User: The target is a bacterial carrier domain-containing protein.

Target sequence: MIDKNAVKEQIATFLKQPVSRLQDDTSLTSLVVESFILVEMIIDLQDAFGLRLVQEDMKDVKTVGDLTKLFVSRAGAAS

Starting nanobody, numbered sequentially along the chain: QVQLVESGGGLVQAGGSLRLSCAASGYFSSIQIAGWFRQAPGKEREGVAAMDMGSGISLYADSVKGRFTISRDKGKNTVYLQMDSLKPEDTATYYCAARVRVGYGVFETHWGQGTQVTVSS

In silico complex, binder last:
Amino acid sequence: MIDKNAVKEQIATFLKQPVSRLQDDTSLTSLVVESFILVEMIIDLQDAFGLRLVQEDMKDVKTVGDLTKLFVSRAGAAS
Amino acid sequence: QVQLVESGGGLVQAGGSLRLSCAASGYFSSIQIAGWFRQAPGKEREGVAAMDMGSGISLYADSVKGRFTISRDKGKNTVYLQMDSLKPEDTATYYCAARVRVGYGVFETHWGQGTQVTVSS
């Protein structure tokens, strides 16, 4: 049930922005400048999709596309 | 009745290191997020680092990435900020903040009183 559009929609809902503003190459720090808010978003995504990430999962995540790929790949691995 | 108490601030020479601690106590079921903020005179408060207390996932402001490390103790009631390679620009009052779960679906954000970090050249 997890695809990149579902992840983007959850991000858009959390940030209260239209999903059309979330391109794969959009920098997460350009959307949210504060690390506290970025962590809140990641918690929201984990809860929404029933996944639990670890720090190694995040080490290469910088863009919306990186984040969506991470959640999609973890959903596949968790099945 | 959640209390956050910072310690570990002080005066240090540029290039030096400090370790800040933030101890949480009081009535709450869990800390969901903990973070460090700082405010220099005449500037707005900015987020420095934050951690998901459940998973340990941590994010940093670009200005401190690679130099600062947020961590937690195993009890998840104390959060640390290891500050290495300090610069005069890091001079600020540093605040601990936490988003705590205080009821079903109910969260509160609490702040410490702040600890001064001064980096001399």

Binding effects are predictions drawn from modelled interfaces, so structures and outcomes alike are computed rather than measured.

The first trial is T109L, in the binder's CDR3. What happens?

Reply: Predicted affinity rises sharply. Thr109 has no steady contact with the target, whereas leucine packs against the target's Phe36, plausibly because its longer, nonpolar side chain can reach the ring. Hydrogen bonds also appear elsewhere, from the binder's Ala49 backbone to target Ser35 and from binder Asp62 to target Thr29, so the gain may not all be local. This design becomes the reference.

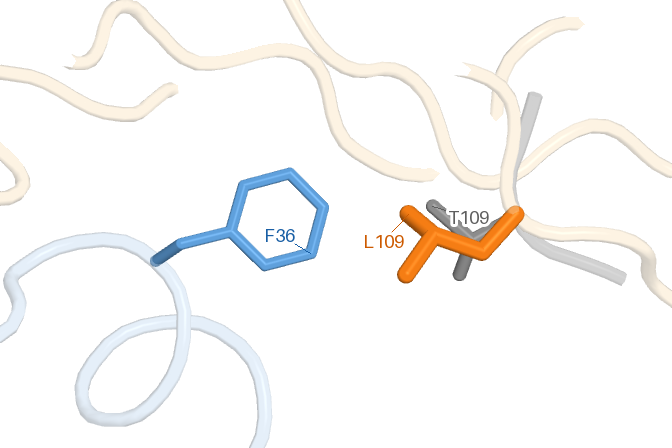
T109L beside the target's Phe36, with the old side chain in gray, the new one in orange and target residues in blue. Only one of the repeated predictions is pictured each time, with dashes for its possible hydrogen bonds; a bond that most other predictions lack is treated as absent in the text.

User: What about M51Y, in CDR2?

Reply: The modelled interaction gets weaker. Met51 only grazes the target's Val39, and tyrosine makes no lasting contact at all. So small a loss hardly explains the result, though a rigid ring might disturb how the binder supports this loop. Met51 stays.

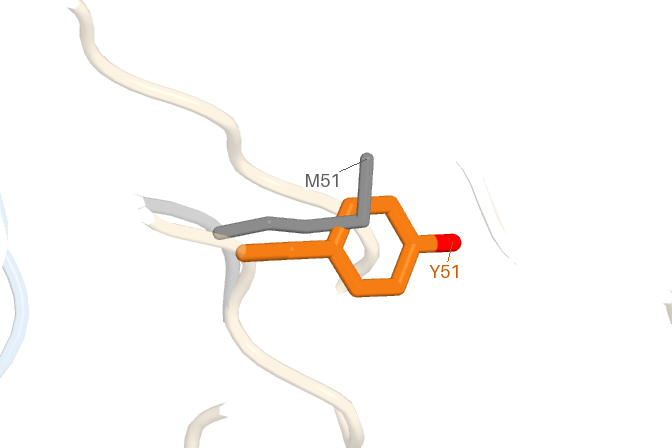
M51Y, with no target residue near enough to be drawn.

User: And A50V, one position earlier?

Reply: Predicted affinity falls steeply. Ala50 nestles against the target's Ser35, Phe36 and Val39, and with valine the complex has no reliable modelled arrangement. The likely reading is that alanine's methyl group already fills the available room, so it is retained.

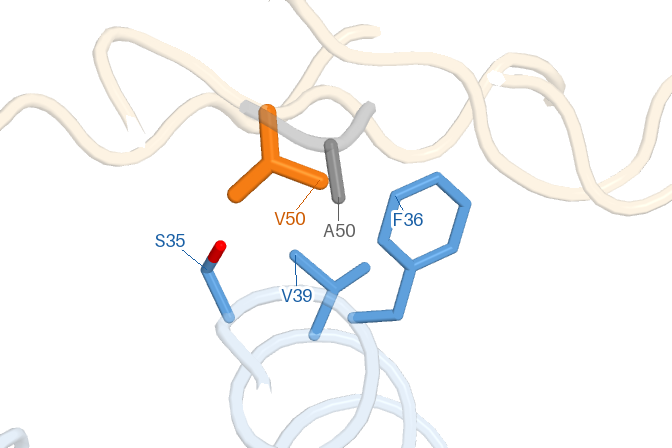
A50V with the target's Ser35, Phe36 and Val39.

User: How does A34N in CDR1 fare together with I57L in CDR2?

Reply: The pair makes the modelled interaction much weaker. Binder position 34 only brushes the target's Phe36, as either alanine or asparagine. Ile57 lies against target Leu53, Val54 and Met58, while leucine keeps Met58 but trades the other two for Ile42 and Gln55. The binder's Ala50 also loses touch with Ser35. Leucine's different branching may fit this hydrophobic patch less well, but the two effects cannot be separated. Neither substitution is kept.

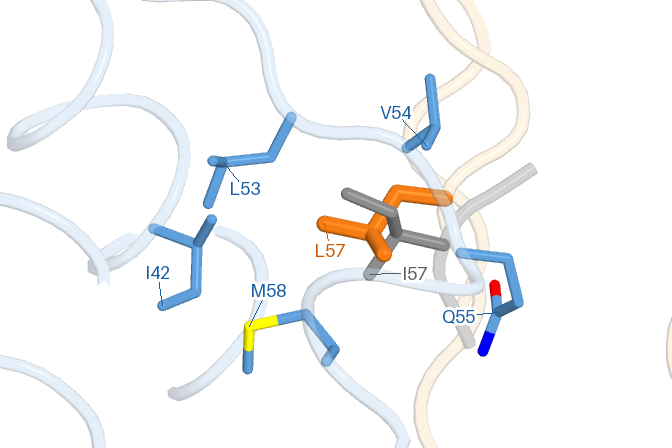
I57L among the target's Ile42, Leu53, Val54, Gln55 and Met58.

User: What do M51Q and S58R do, both in CDR2?

Reply: Predicted affinity falls. Gln51 skims the target's Val39 just as methionine does, and Arg58 preserves the backbone hydrogen bond that Ser58 makes to target Gln55. These unchanged contacts explain neither the decline nor which substitution causes it. The reference stands.

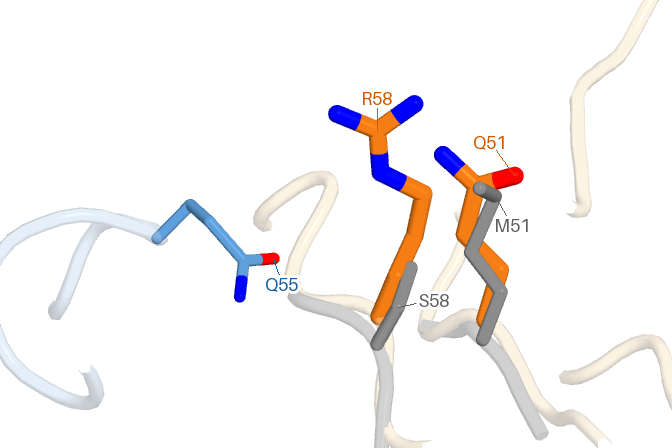
S58R and M51Q, shown with the target's Gln55.

User: Suppose G35Y in CDR1 is paired with S58T.

Reply: The modelled interaction gets far weaker, and the binder can no longer be placed with confidence. In the reference, Gly35 sits just at the edge of the target's Phe36, and Ser58 bonds through its backbone to Gln55. A large ring in place of glycine could crowd Phe36, although threonine may contribute too. Both substitutions are dropped.

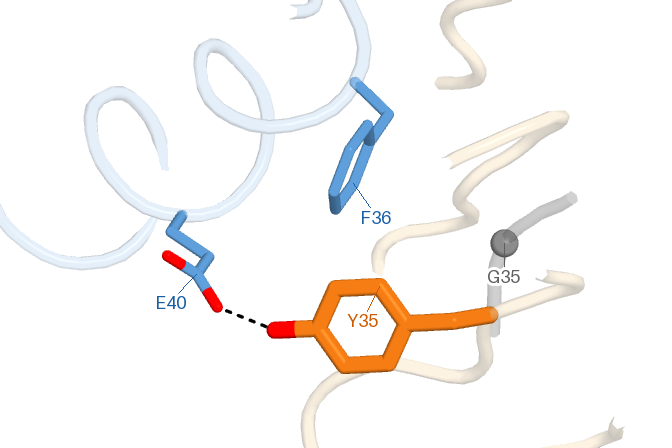
G35Y near the target's Phe36 and Glu40.

User: What comes of G54R, in CDR2?

Reply: Predicted affinity is essentially unchanged. The binder's Gly54 has no stable contact, while arginine rests against the target's Arg52, bringing two positive charges together. Packing and repulsion may roughly cancel. The binder's Arg99 also settles against target Glu40, with no net benefit, and the reference keeps its glycine.

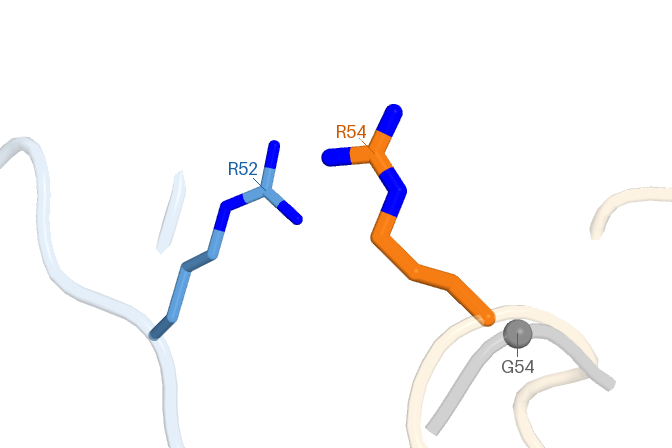
G54R next to the target's Arg52.

User: And D52R, in the same loop?

Reply: This gives a weaker modelled interaction. Like the binder's Asp52, arginine packs against target Ile43, and it adds a salt bridge to Asp44. However, the binder shifts. Its Phe37 picks up target Ser35 and its Ile57 picks up Gln46 and Asp47, but Gln32 leaves Ile43, Ile33 leaves Val39, and the Ala49 backbone bond to Ser35 breaks. The new charge pair apparently does not repay the disturbed fit, so Asp52 remains.

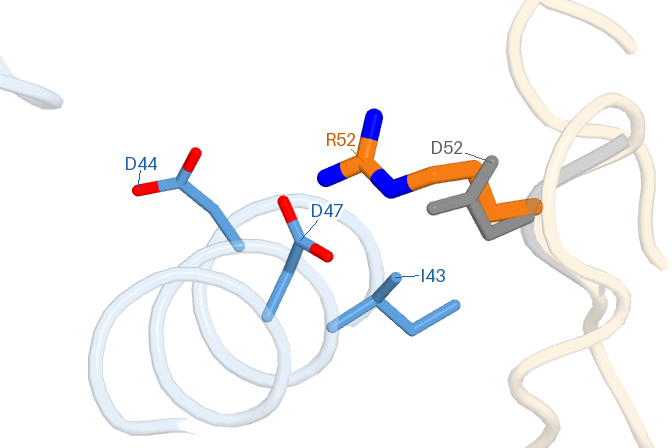
D52R with the target's Ile43, Asp44 and Asp47, the old binder overlaid on the new pose.

User: What if G54R is combined with R99K, in CDR3?

Reply: Predicted affinity rises. In the reference, Arg99 makes only glancing contact with the target's Phe36 and Glu40. Lysine packs on Phe36 and forms a salt bridge with Glu40, a sensible match for a nonpolar stem ending in a compact positive charge. The binder's Arg54 again lies near the like charge of target Arg52. Since G54R alone makes no real difference, lysine is the likelier source of the gain, though it is not tested without Arg54. Both substitutions enter the reference.

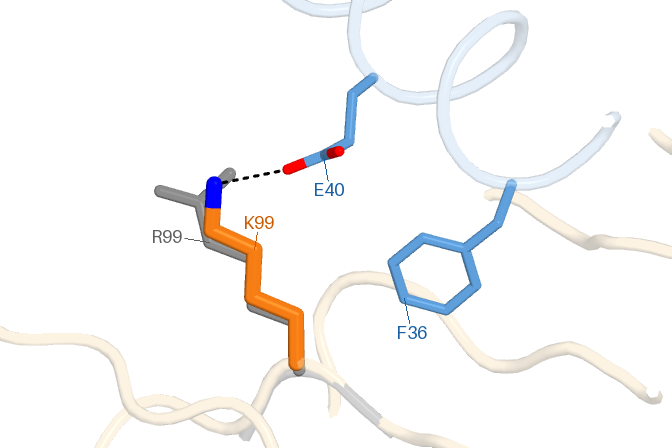
R99K with the target's Phe36 and Glu40.

User: What does the reversal L109T do?

Reply: The modelled interaction stays about as strong, even though threonine gives up leucine's contact with the target's Phe36. The contacts do not explain why a position that matters so much in the first trial matters so little here. Perhaps Lys99, now lying against the same ring, makes leucine less necessary. The reference retains Leu109.

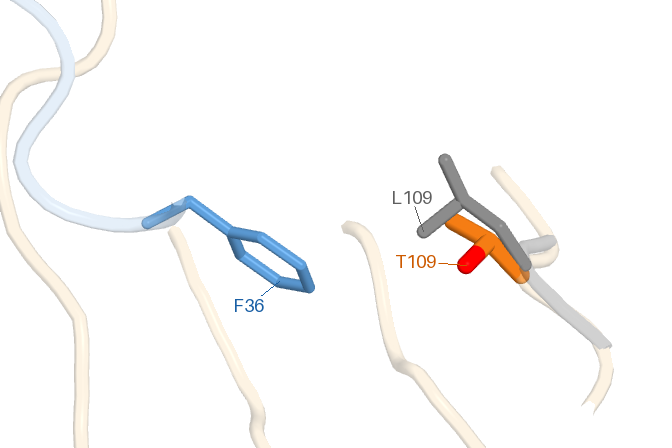
L109T beside the target's Phe36.

User: How about I57Y?

Reply: There is a large fall in predicted affinity. Tyrosine holds on to the target's Met58 but exchanges Leu53 and Val54 for Ile42 and Gln55, as leucine does at this position. The binder's Lys99 gains packing on Glu40, which does not compensate. Because this substitution comes alone, it is firmer evidence that isoleucine's particular shape suits the patch, and Ile57 stays.

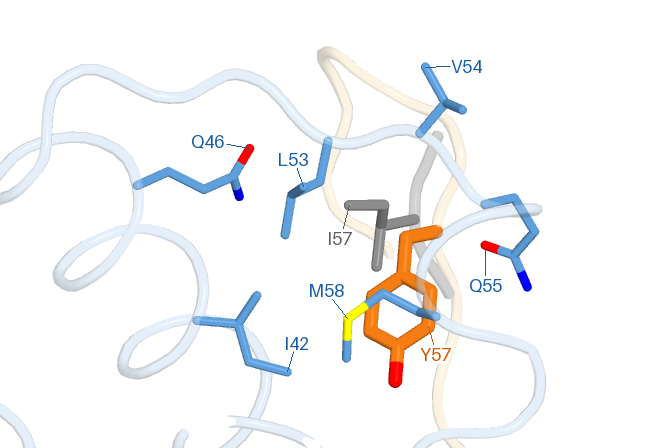
I57Y among the target's Ile42, Gln46, Leu53, Val54, Gln55 and Met58.

User: What is the effect of L109F?

Reply: Predicted affinity holds about level. Phenylalanine packs against the target's Phe36 as leucine does, and pairing two aromatic rings brings no evident advantage. The reference is unchanged.

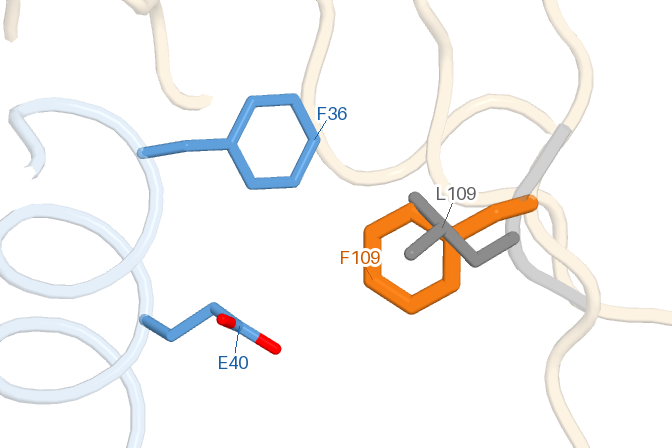
L109F with the target's Phe36 and Glu40.

User: And L109I?

Reply: The modelled interaction is much the same. Isoleucine also meets the target's Phe36, and the binder's Lys99 adds packing against Glu40. With threonine, phenylalanine and isoleucine all comparable to leucine, position 109 looks tolerant in this background. Leucine is carried on.

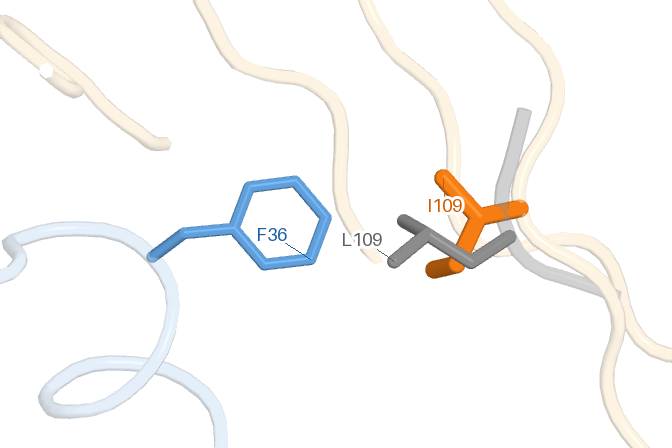
L109I against the target's Phe36.

User: What happens with I57L and L59W together in CDR2?

Reply: Predicted affinity falls a long way. Leu57 contacts the target's Gln55 and Met58, again letting go of Leu53 and Val54. The binder's Leu59 lies on target Leu38 and Val39, whereas tryptophan keeps Leu38, loses Val39 and reaches Thr29 and Ser35. Both substitutions give up hydrophobic partners and pick up polar ones, so either could be costly. Neither is adopted.

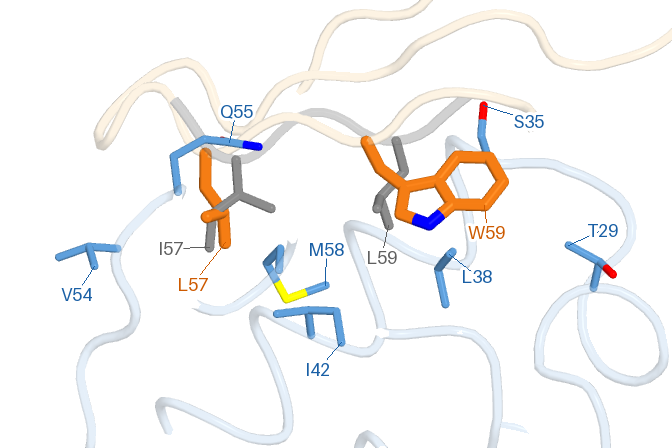
I57L and L59W with the target's Thr29, Ser35, Leu38, Ile42, Val54, Gln55 and Met58.

User: How does A50V fare on the present reference?

Reply: Once more the modelled interaction gets much weaker. This time valine is placed against the target's Ser35, Phe36 and Val39, the same partners as alanine, and the binder's Arg54 even gains a salt bridge to target Asp47. The contacts alone do not account for the loss, but it fits the idea that two extra methyl groups strain a tight spot. Ala50 is kept.

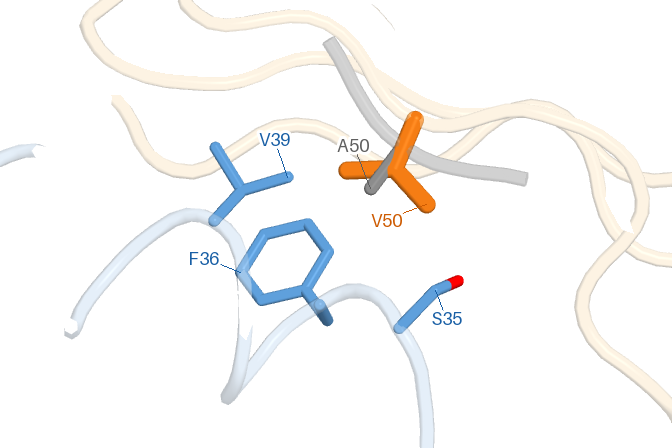
A50V against the target's Ser35, Phe36 and Val39.

User: What about L59E?

Reply: The modelled interaction gets stronger. Glutamate keeps leucine's contacts with the target's Leu38 and Val39 and adds Ser35. Its methylene groups can plausibly cover the nonpolar residues while the carboxylate sits toward the polar serine or water. No salt bridge or hydrogen bond is evident for it, so the part played by its charge is uncertain. Glu59 joins the reference.

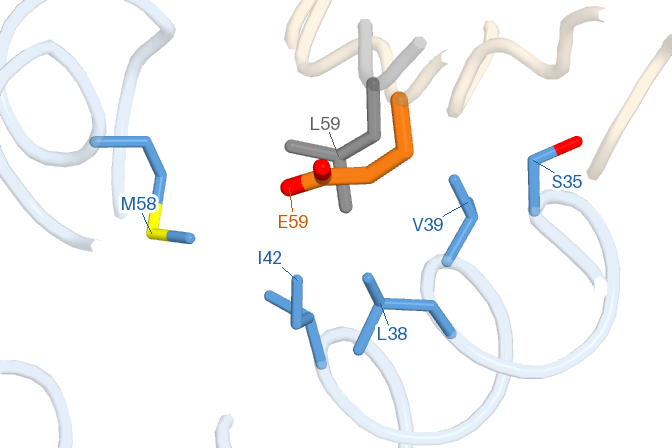
L59E with the target's Ser35, Leu38, Val39, Ile42 and Met58.

User: And D52N with I57V?

Reply: Predicted affinity falls heavily, and the model finds no dependable position for the binder. In the reference, Asp52 rests on the target's Ile43, and Ile57 on Leu53, Val54 and Met58. Asparagine removes a charge, while valine is one carbon shorter and may underfill the patch. Either could be responsible, and the reference takes neither.

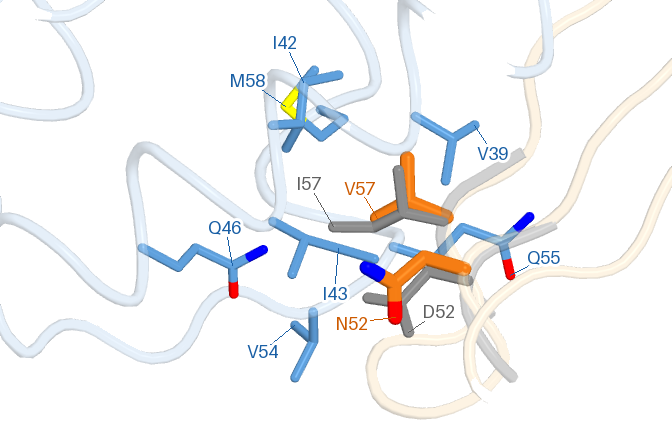
I57V and D52N overlaid on the earlier design's pose, with the target's Val39, Ile42, Ile43, Gln46, Val54, Gln55 and Met58.

User: What does A50M do?

Reply: It leaves the modelled interaction far weaker, with no trustworthy bound arrangement. Methionine is flexible and unbranched, yet it does poorly like valine. That points to size as the problem in the space Ala50 occupies against the target's Ser35, Phe36 and Val39. Alanine stays.

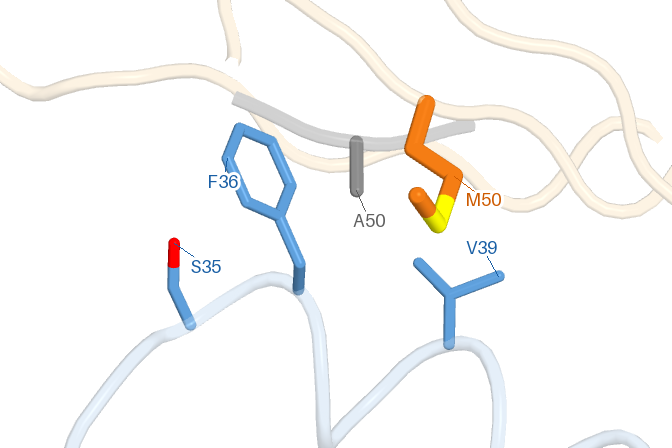
A50M with the target's Ser35, Phe36 and Val39.

User: Which design comes out best overall?

Reply: The one carrying G54R, L59E, R99K and T109L. Its predicted affinity is far above that of the starting nanobody, and its interface is modelled with confidence.

Its sequence is: QVQLVESGGGLVQAGGSLRLSCAASGYFSSIQIAGWFRQAPGKEREGVAAMDMRSGISEYADSVKGRFTISRDKGKNTVYLQMDSLKPEDTATYYCAAKVRVGYGVFELHWGQGTQVTVSS

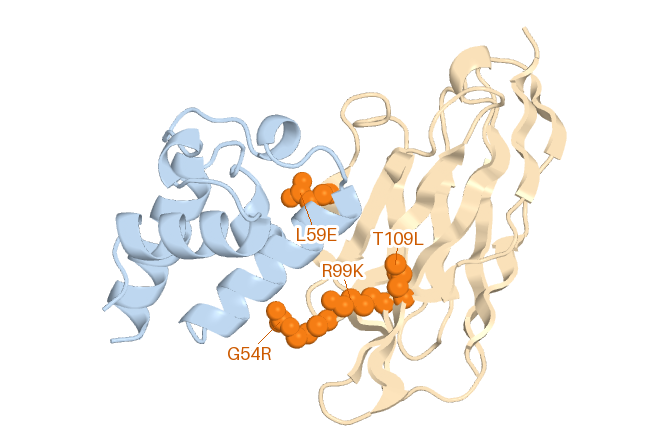
The whole final complex, with the target in pale blue, the binder in pale orange and the side chains that differ from the start as orange spheres.

User: What does this target want from a binder?

Reply: The predictions favor a close fit over the helical face bearing the target's Ser35, Phe36, Val39, Glu40 and Ile43. The binder's Ile33 spans much of this face, Phe37 meets Phe36, and Gln32 and Asp52 rest on Ile43. The backbones of framework Gly47 and Ala49 add hydrogen bonds to target Glu34 and Ser35.

The clearest preferences are for small alanine at binder position 50 and for isoleucine at 57, against target Leu53, Val54 and Met58. Lysine appears to suit position 99, where it both lies on Phe36 and pairs with Glu40. Glutamate is favored at 59, reaching Ser35 without giving up Leu38 or Val39. Leucine at 109 helps the starting design greatly but is replaceable later. Arg54 ends up hydrogen-bonded to target Gln46, yet shows no benefit by itself.

The predictions argue against extra bulk at binder position 50, tyrosine at 51 or 57, and arginine at 52, whose new salt bridge comes with a shifted binder. Leucine or valine at 57 and large rings at 35 or 59 also look risky, though they appear only in paired substitutions. On this surface, the models favor additions that leave the existing close packing intact.